# Reading an arginine-rich groove: one minibinder, edit by edit

The most striking feature of this binding site is an arginine on a target helix, a fixed positive charge close to a phenylalanine and a histidine. Around it lie more arginines, a proline-tyrosine corner and a strand with an exposed isoleucine. A good partner has to answer both charge and grease.

The target is a Peptidase S1 domain-containing protein from Myxococcota. The binder is an 89-residue minibinder, edited step by step, with each variant compared to the running best.

Target sequence: MPKLPALAALALLTLVGCQPETPSPPEASSTDVELLAAGFFVHPRGIVRPYCHGVLTDERFVLTAERCVSRVDPRELSFAVGGDGGYEMPVTERVDSGDGLVRLRLAAPLERGVPAFAPGPSPRTGDRLSVIAFTHTAAQEETPDARRYLVEVVEVRNDVLVADLRRGEPGCHGDFGAAAYDGGALVAIVSGTEAGGPTHPTSEVCRTRLLLTPLATANVR

Starting binder sequence: MDLLDADFDEADLILYLLDILFYNGILRYDPDEGSFTTSSGTKIRIGSSADIEVDGIRVHIVGVSRTVYRLRFEADDRVIRFYIFARKR

This is the structural model for those sequences.
């Protein structure tokens, strides 16, 4: 069930004061922004860095998982967004890191129309999040497309979310650096994985659980 | 090995191996030709293969297509297989 009606009602109640009667601008689809902000990393000469993704938090900065760049100078990589391969930008600097995340600076803005994101509230157990990642399987010989899949938070462990996902989803082998959204708000980044409990013969979830760092409490900007 | 069955500890090993291979120039991709060249000068295209050695680890690489290559190496008592992908330009 969508969570928007409750949030809209709360927002309306908080705006009871003296407000000018200015109509809200038309809402841009949050789905479009989520896909436009998503990207992946490439080595020099265009070799895709497997398992690794990132999200534009404004047009010059990318959040990703630290494990994607912990053993390589990130300046050896470019960040690529969906669409034609001409939409990639070299990484020039590791700006900040913490809680399994890293913020990277690009050589120039990627002009995708992505606004600077403010982090949404931390998810709780039972919340379902939309993860945006690139699939390099059936379209391996073509430009990859961003895909959306759902994960369910099954545990909040200190400041780390643990989430299950359906068997067969690409994230079952990890989508480090992928953005997770709740109702259009960027709330977390996939920062790791762990083995789940024993696989049951009738289980609809994959063996691997995603670990996500919630952005509201992360020690990285 | 099926990527869906991959151990996520294997993902860290795979990323480490790729950084050594590409950062040190041990494998170089030519996007115009659709081939890899090893440091010894061997070319790997569709349907060809080569063995290379990195830090005492033997890596087997097979050309599946112009942009898709399969790598295989052994770590401990496991055989790790994964694909690397090149973007078309």
């Amino acid at each position: 069930m969508p969570k928007l009606p409750a949030l809209a009602a709360l927002a309306l109640l908080t705006l009871v004061g003296c407000q000018p009667e200015t109509p809200s601008p038309p809402e841009a689809s949050s789905t479009d922004v989520e896909l436009l902000a998503a990207g992946f990393f490439v080595h020099p000469r265009g070799i895709v860095r497997p398992y690794c993704h990132g999200v534009l938090t404004d047009e010059r900065f990318v959040l990703t998982a630290e494990r994607c760049v912990s053993r390589v100078d990130p300046r050896e990589l470019s960040f690529a967004v969906g669409g034609d391969g001409g939409y990639e930008m070299p990484v020039t600097e590791r700006v900040d890191s913490g809680d399994g995340l890293v913020r990277l600076r690009l050589a120039a803005p990627l002009e995708r129309g992505v606004p600077a994101f403010a982090p949404g509230p931390s998810p709780r157990t039972g919340d379902r999040l939309s993860v945006i990642a690139f699939t390099h399987t059936a379209a391996q010989e073509e430009t990859p497309d961003a895909r959306r899949y759902l994960v369910e938070v099954v545990e909040v462990r200190n400041d780390v979310l643990v989430a299950d996902l359906r068997r067969g989803e690409p994230g079952c082998h990890g989508d480090f650096g992928a953005a997770a959204y709740d109702g259009g708000a960027l709330v977390a980044i996939v920062s790791g994985t762990e083995a789940g409990g024993p696989t049951h013969p009738t289980s609809e979830v994959c063996r691997t659980r995603l670990l996500l760092t919630p952005l509201a409490t992360a020690n990285v900007r | 090995m099926d990527l869906l069955d991959a151990d996520f500890d294997e993902a860290d090993l795979i990323l480490y191996l790729l950084d050594i291979l590409f950062y040190n120039g041990i494998l170089r991709y030519d996007p115009d030709e659709g081939s890899f060249t090893t440091s010894s000068g061997t070319k790997i295209r569709i349907g060809s293969s080569a063995d290379i050695e990195v830090d005492g680890i033997r890596v087997h690489i097979v050309g599946v297509s112009r942009t898709v290559y399969r790598l295989r190496f052994e770590a401990d008592d496991r055989v790790i297989r994964f694909y690397i992908f090149a973007r078309k330009r």

The structures and the outcomes below are all computed, and no experiment has yet checked any of them.

That arginine is the target's R67. In the starting model, the binder's D12 forms a salt bridge with it, while D19 does the same with R49. Binder residues L15 and L18 pack on P50, and F22, Y29 and F36 cover I47. At the far edge, the binder's R87 pairs with the target's E88.

## V68->K

V68->K is predicted to make binding stronger. Position 68 is on the binder's sixth strand, where valine made only slight contact with the target's Q140. The lysine showed no steady contact at all, and the binder shifted in its modelled pose. The contacts therefore don't explain the gain. K68 was carried forward.

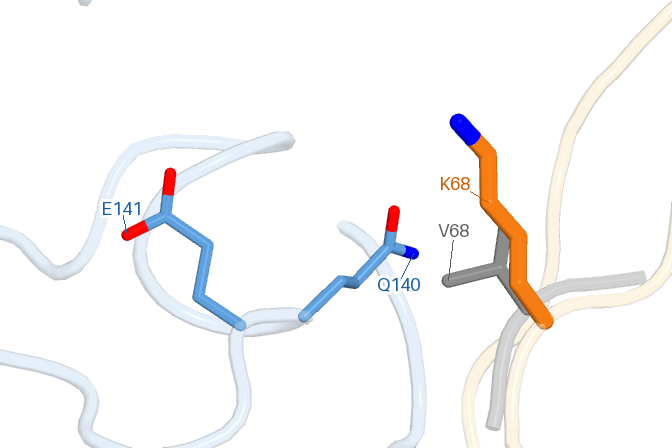
V68->K in close-up, with the old side chain in gray, the new one in orange and the target's Q140 and E141 in blue. These views use one predicted model apiece and draw its polar contacts as dashes; the text follows the consensus of the predictions, so the two can differ.

## Y16->F and Y23->R

After Y16->F and Y23->R, the binder likely binds much more loosely. Both positions are on the first helix. F16 still packed on the target's R71, as Y16 had. At position 23, packing on E76 gave way to a salt bridge with E76. K68 and T67 also gained hydrogen bonds to the target's backbone, at A138 and E141. The pose shifted again, and these contacts don't explain so large a predicted loss. Neither edit was kept.

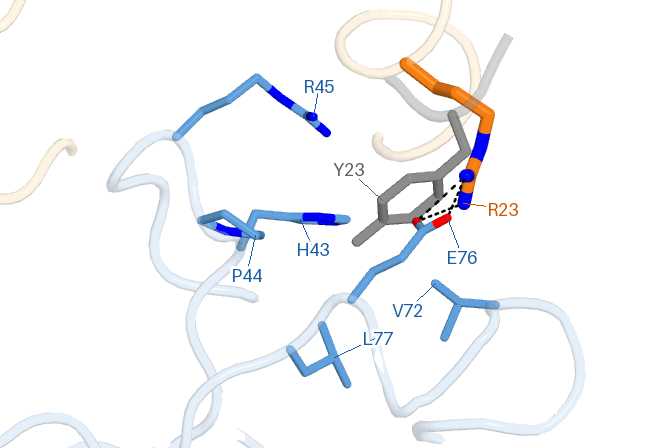
Y23->R in close-up, with the target's H43, P44, V72 and E76 among the residues drawn.

## F8->M and Y23->L

The variant with F8->M and Y23->L, set against the running best, is a stronger binder of the target by prediction. M8 packed on R71 just as F8 had. L23 reached more of the target than Y23, touching H43 and P44 as well as E76. Elsewhere, D19 gained a hydrogen bond to H43, and K68 gained two to the backbone of A138 and Q140. Leucine's greasy side chain probably suits P44, but the two edits were not separated. Both were carried forward.

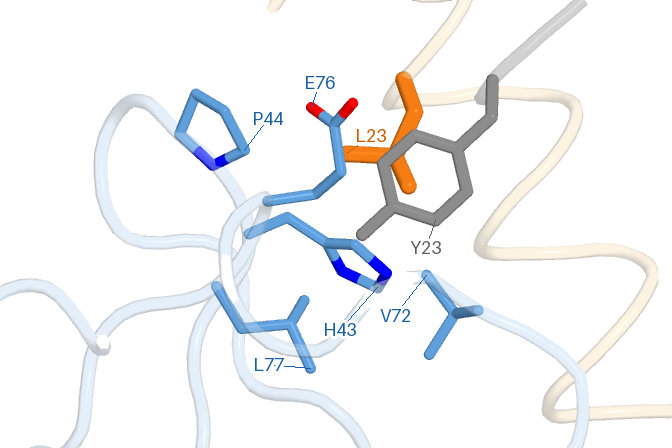
Y23->L in close-up, beside the target's H43, P44, V72 and E76.

## I14->F and K88->Y

The I14->F and K88->Y variant may well bind the target far less tightly than the running best. F14 kept the helix's contact with Y51 and added P50. K88, in a loop near the binder's end, had formed a salt bridge with E142; Y88 had no steady contact. D19 also lost its hydrogen bond to H43. Losing the lysine's charge opposite E142 is a plausible cause, though the pair can't be untangled. The running best stayed.

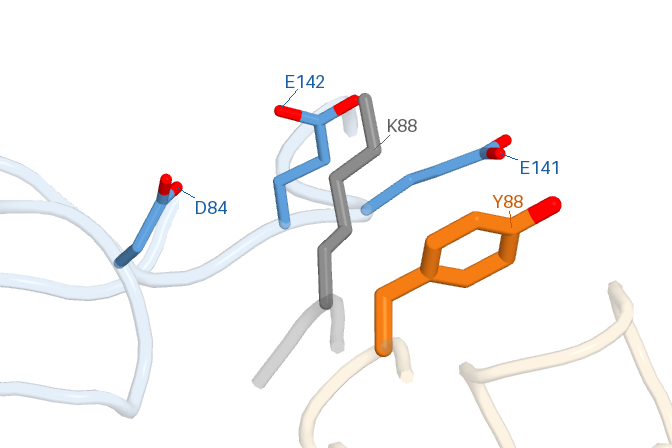
K88->Y in close-up, near the target's acidic D84, E141 and E142.

## E10->Y and Y29->W

E10->Y and Y29->W together make binding weaker, according to the prediction. E10 had no steady contact, whereas Y10 packed on the target's H173. On the first strand, W29 stayed on I47, as Y29 had been. R87 gained packing on G46 and V48, but L23 lost P44, Y83 lost A138 and K68 lost its bond to the backbone of Q140. Those scattered losses may outweigh the new contacts. Neither edit was kept.

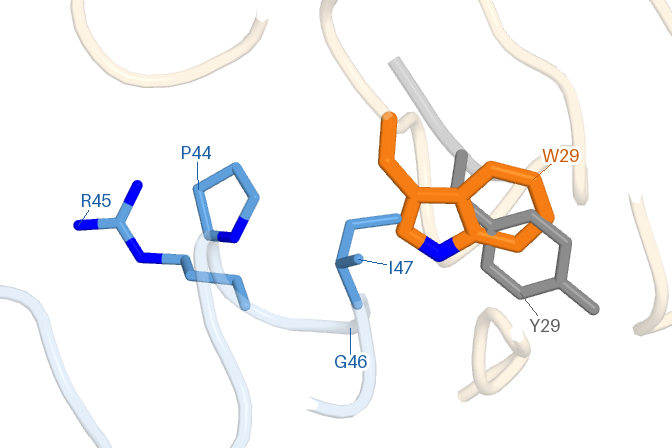
Y29->W in close-up, with the target's P44, R45, G46 and I47.

## D19->T

After D19->T, the binder likely binds much more loosely. D19, on the first helix, held a salt bridge with R49, a hydrogen bond to H43 and packing on V72. T19 kept the V72 contact and a hydrogen bond to R49, but lost H43. Threonine carries no charge, so it can't replace the salt bridge, which probably accounts for much of the predicted loss. D19 stayed.

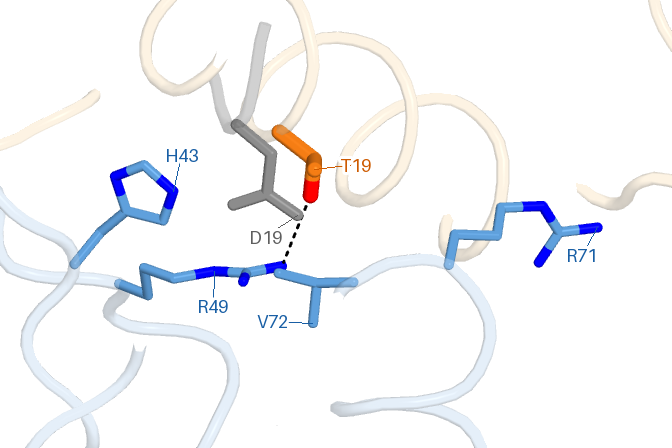
D19->T in close-up, facing the target's H43, R49, R71 and V72.

## A86->G

The A86->G variant, set against the running best, is predicted to be an equivalent binder of the target. A86, on the seventh strand, made a hydrogen bond to T143 through its backbone. G86 lost that and only grazed G46 and I47. Y29's backbone gained a bond to R45 and T67 gained one to the backbone of E141, while R87 lost two contacts. The gains and losses may roughly cancel. The edit was not carried forward.

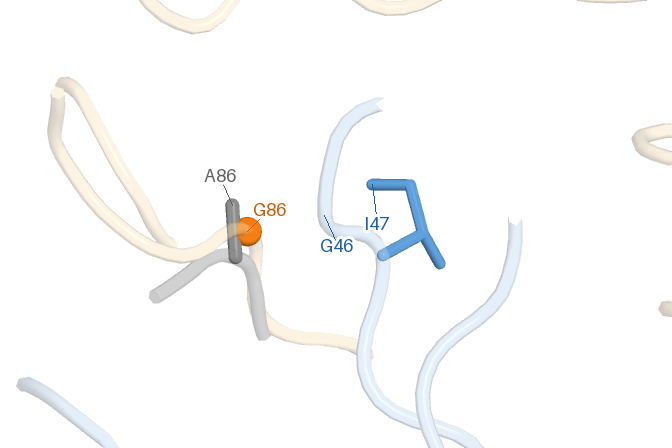
A86->G in close-up, over the target's G46 and I47.

## A11->L and R87->H

The A11->L and R87->H variant may well bind the target far less tightly than the running best. L11 packed on Y51 and F176, as A11 had. R87 had formed a salt bridge with E88, reached the backbone of V81 and Y87 with its side chain, and paired its own backbone with G46. H87 kept the G46 pairing and a hydrogen bond to E88, but not the rest. Histidine is shorter and less reliably charged, a likely handicap here. The running best stayed.

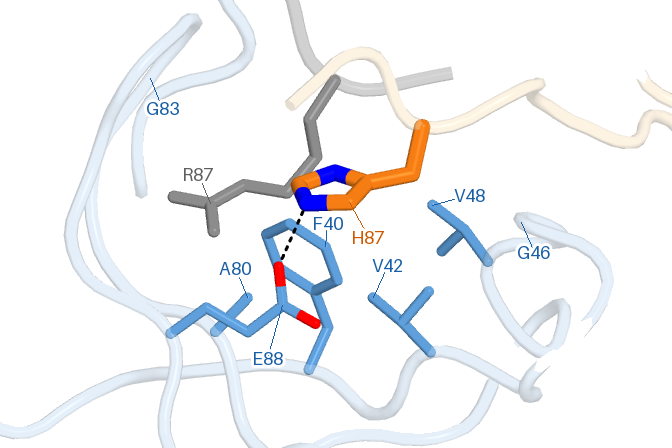
R87->H in close-up, with the target's F40, V42, G46 and E88 among the residues drawn.

## I14->L

I14->L is predicted to make binding weaker. On the first helix, both side chains packed on the target's Y51, and the variant even gained a hydrogen bond from T67 to the backbone of E141. The two residues are equally greasy and similar in size, and the listed contacts don't explain the loss. I14 stayed.

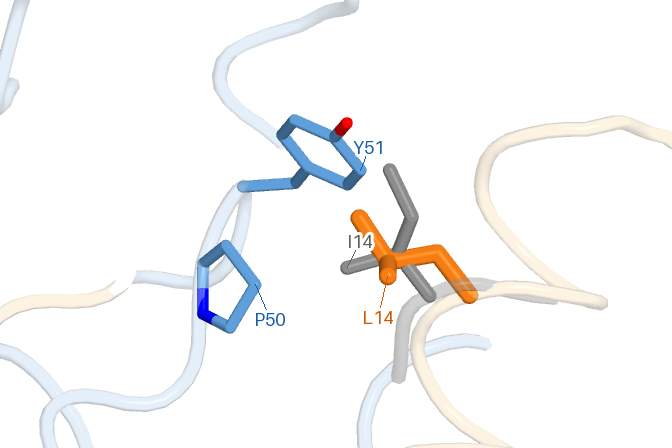
I14->L in close-up, against the target's P50 and Y51.

## L15->I and L18->E

After L15->I and L18->E, the binder likely binds much more loosely. L15 had packed on R49, P50 and C52; I15 kept only C52 and added F176. E18 still touched P50, as L18 had. A86 and R87 each lost a hydrogen bond at the far edge. A charged glutamate is probably a poor substitute for leucine against proline, but the pair doesn't show which edit cost more. Neither was kept.

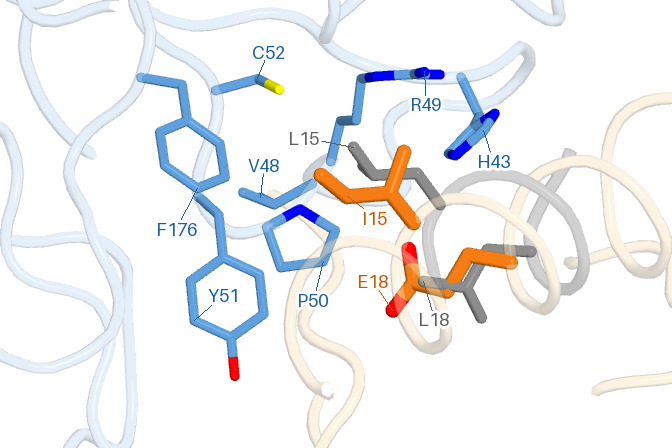
L15->I and L18->E in close-up, with the target's R49, P50, C52 and F176 among the residues drawn.

## A86->N and R87->Q

The A86->N and R87->Q variant, set against the running best, is a much weaker binder of the target by prediction. N86 kept the backbone hydrogen bond to T143. Q87 kept the backbone pairing with G46 and a hydrogen bond to E88, and found new contacts at V42 and G85. It lost the salt bridge with E88 and the bonds to the backbone of V81 and Y87. Glutamine has no charge to offer E88, which probably hurt. The running best stayed.

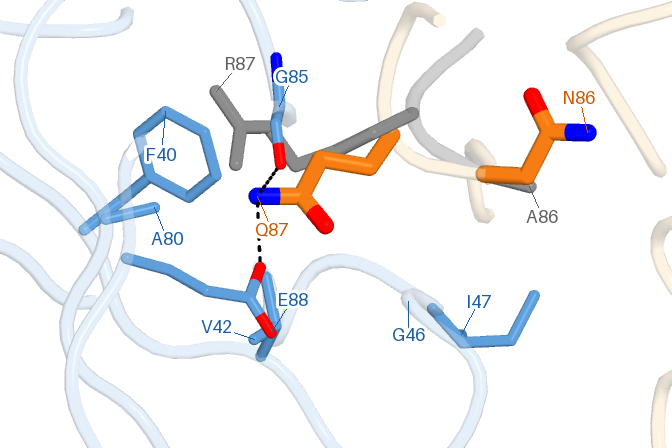
R87->Q and A86->N in close-up, with the target's F40, G46, G85 and E88 among the residues drawn.

## A11->L and L15->Q

The A11->L and L15->Q variant may well bind the target far less tightly than the running best. The pose shifted, moving L11 off Y51 and onto P50 and R67, with F176 still in contact. Q15 swapped L15's packing on R49, P50 and C52 for a hydrogen bond to R49. D19 lost H43 and V72, and F22 lost H43. Polar glutamine probably serves this greasy spot poorly, though L11 may share the blame. Neither edit was kept.

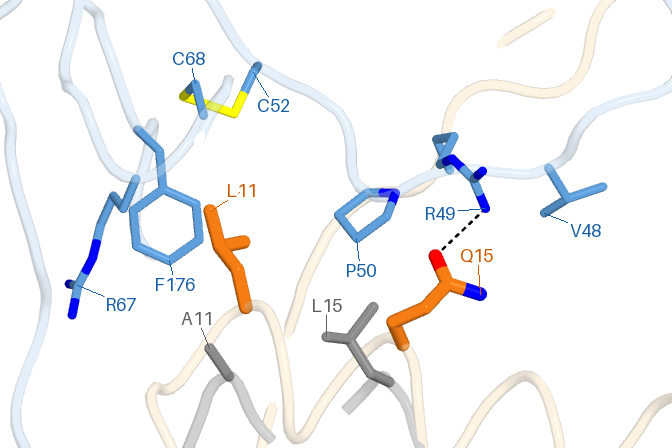
A11->L and L15->Q in close-up, the old binder laid onto the new pose, with the target's R49, P50, R67 and F176 among the residues drawn.

## D12->Y and F85->Y

D12->Y and F85->Y together make binding weaker, according to the prediction. Y12 packed on R67 and gained a hydrogen bond to S70, but D12's salt bridge with R67 was gone. Y85 kept its backbone pairing with V48 while its ring moved from H136 and Q140 toward E141, still touching E142. D19 again lost H43 and V72. Removing the negative charge facing R67 is a likely part of the cost. The running best stayed.

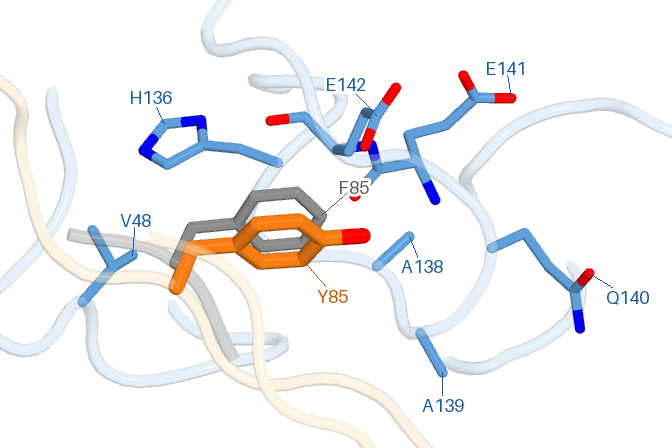
F85->Y in close-up, with the target's V48, H136, Q140 and E142 among the residues drawn.

## Y29->E

After Y29->E, the binder likely binds much more loosely. Y29 had packed its aromatic ring on the target's I47. For E29, the modelling gave no dependable placement of the binder, so its contacts can't be read. A charged side chain is probably unwelcome beside isoleucine. Y29 stayed.

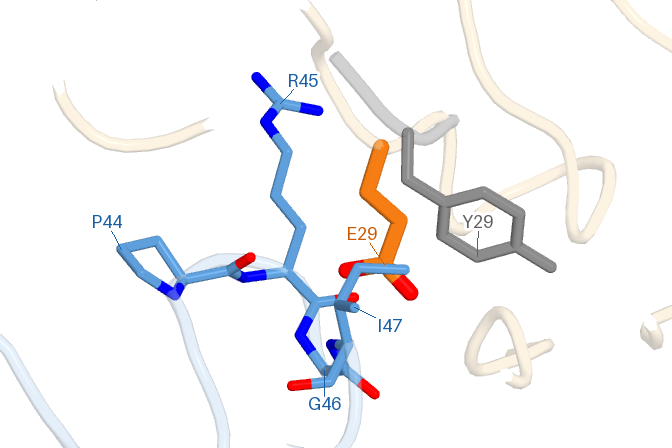
Y29->E in close-up, the variant laid onto the earlier design's pose, near the target's P44, R45, G46 and I47.

## K68->W

The K68->W variant, set against the running best, is a much weaker binder of the target by prediction. W68 packed on H136, T137 and A138 and kept a hydrogen bond to the backbone of A138. It lost the one to Q140, along with packing on E141. F22 lost H43 and L23 lost P44. Tryptophan gives up lysine's positive charge near acidic E141, a plausible reason for the drop. K68 stayed.

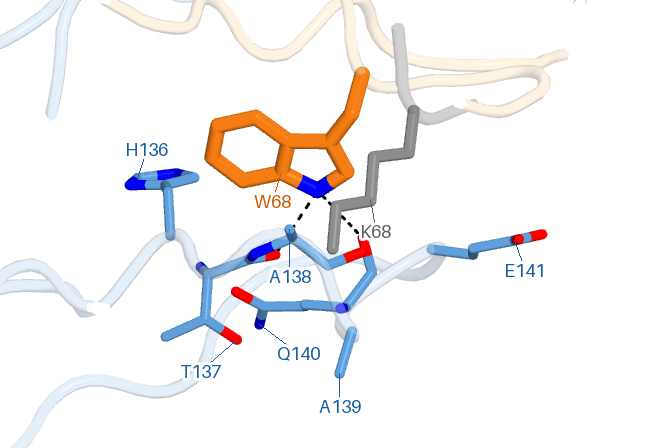
K68->W in close-up, with the target's H136, A138, Q140 and E141 among the residues drawn.

## D5->P and M8->D

The D5->P and M8->D variant may well bind the target more tightly than the running best. D5 had no steady contact; P5 packed on Y51. M8 had packed on R71, whereas D8 formed a salt bridge with R67 and hydrogen bonds to H173 and T193, and packed on F176. D9 lost its own salt bridge with R67. Aspartate's charge probably suits R67, but P5's share is unknown. Both edits were carried forward.

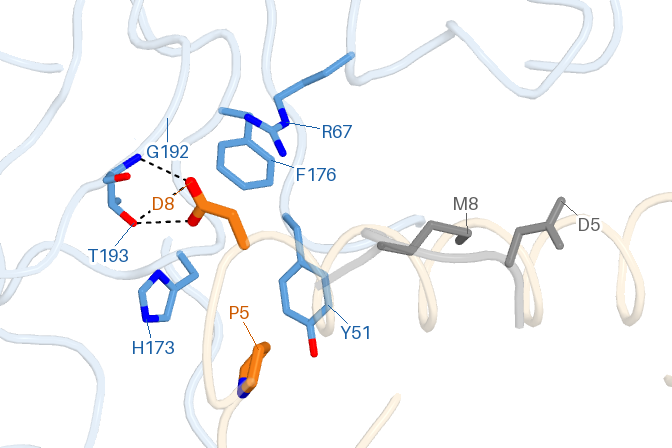
M8->D and D5->P in close-up, the old binder laid onto the new pose, with the target's Y51, R67, H173 and T193 among the residues drawn.

## The overall best

That was the last trial, so its variant is the overall best. It carries D5->P, F8->D (by way of methionine), Y23->L and V68->K, and is predicted to bind far better than the start, through a confidently modelled interface.

Final binder sequence: MDLLPADDDEADLILYLLDILFLNGILRYDPDEGSFTTSSGTKIRIGSSADIEVDGIRVHIVGVSRTKYRLRFEADDRVIRFYIFARKR

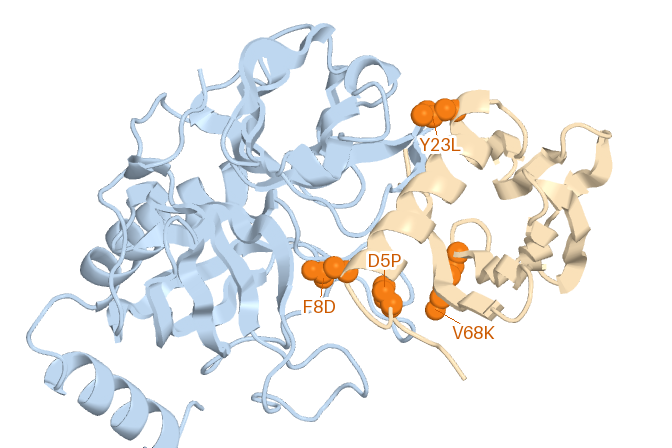
The whole final complex, with the target in pale blue, the binder in pale orange and the side chains that differ from the start as orange spheres.

## What this target wants from a binder

The predictions favor acidic side chains facing the target's arginines. D19, opposite R49 and H43, has the clearest support, because threonine alone cost a great deal. D12 and D8 both face R67, but their evidence comes from paired edits.

At the other edge, they favor positive charge. K68 beat both valine and tryptophan in single edits. R87 suits E88 better than histidine or glutamine did, and K88 pairs with E142, though those replacements were all tested alongside other changes.

Between the charges, the surface asks for well-fitted greasy residues. I14 on Y51 was preferred to leucine, and Y29 on I47 to glutamate. L15 and L18 near P50, and L23 near P44, look favorable with less certainty.

What to avoid is charge against I47, probably polar or charged residues against P50, and the loss of a salt bridge in exchange for a plain hydrogen bond. Extra contacts alone are a poor guide: several variants gained some and were still predicted to bind worse.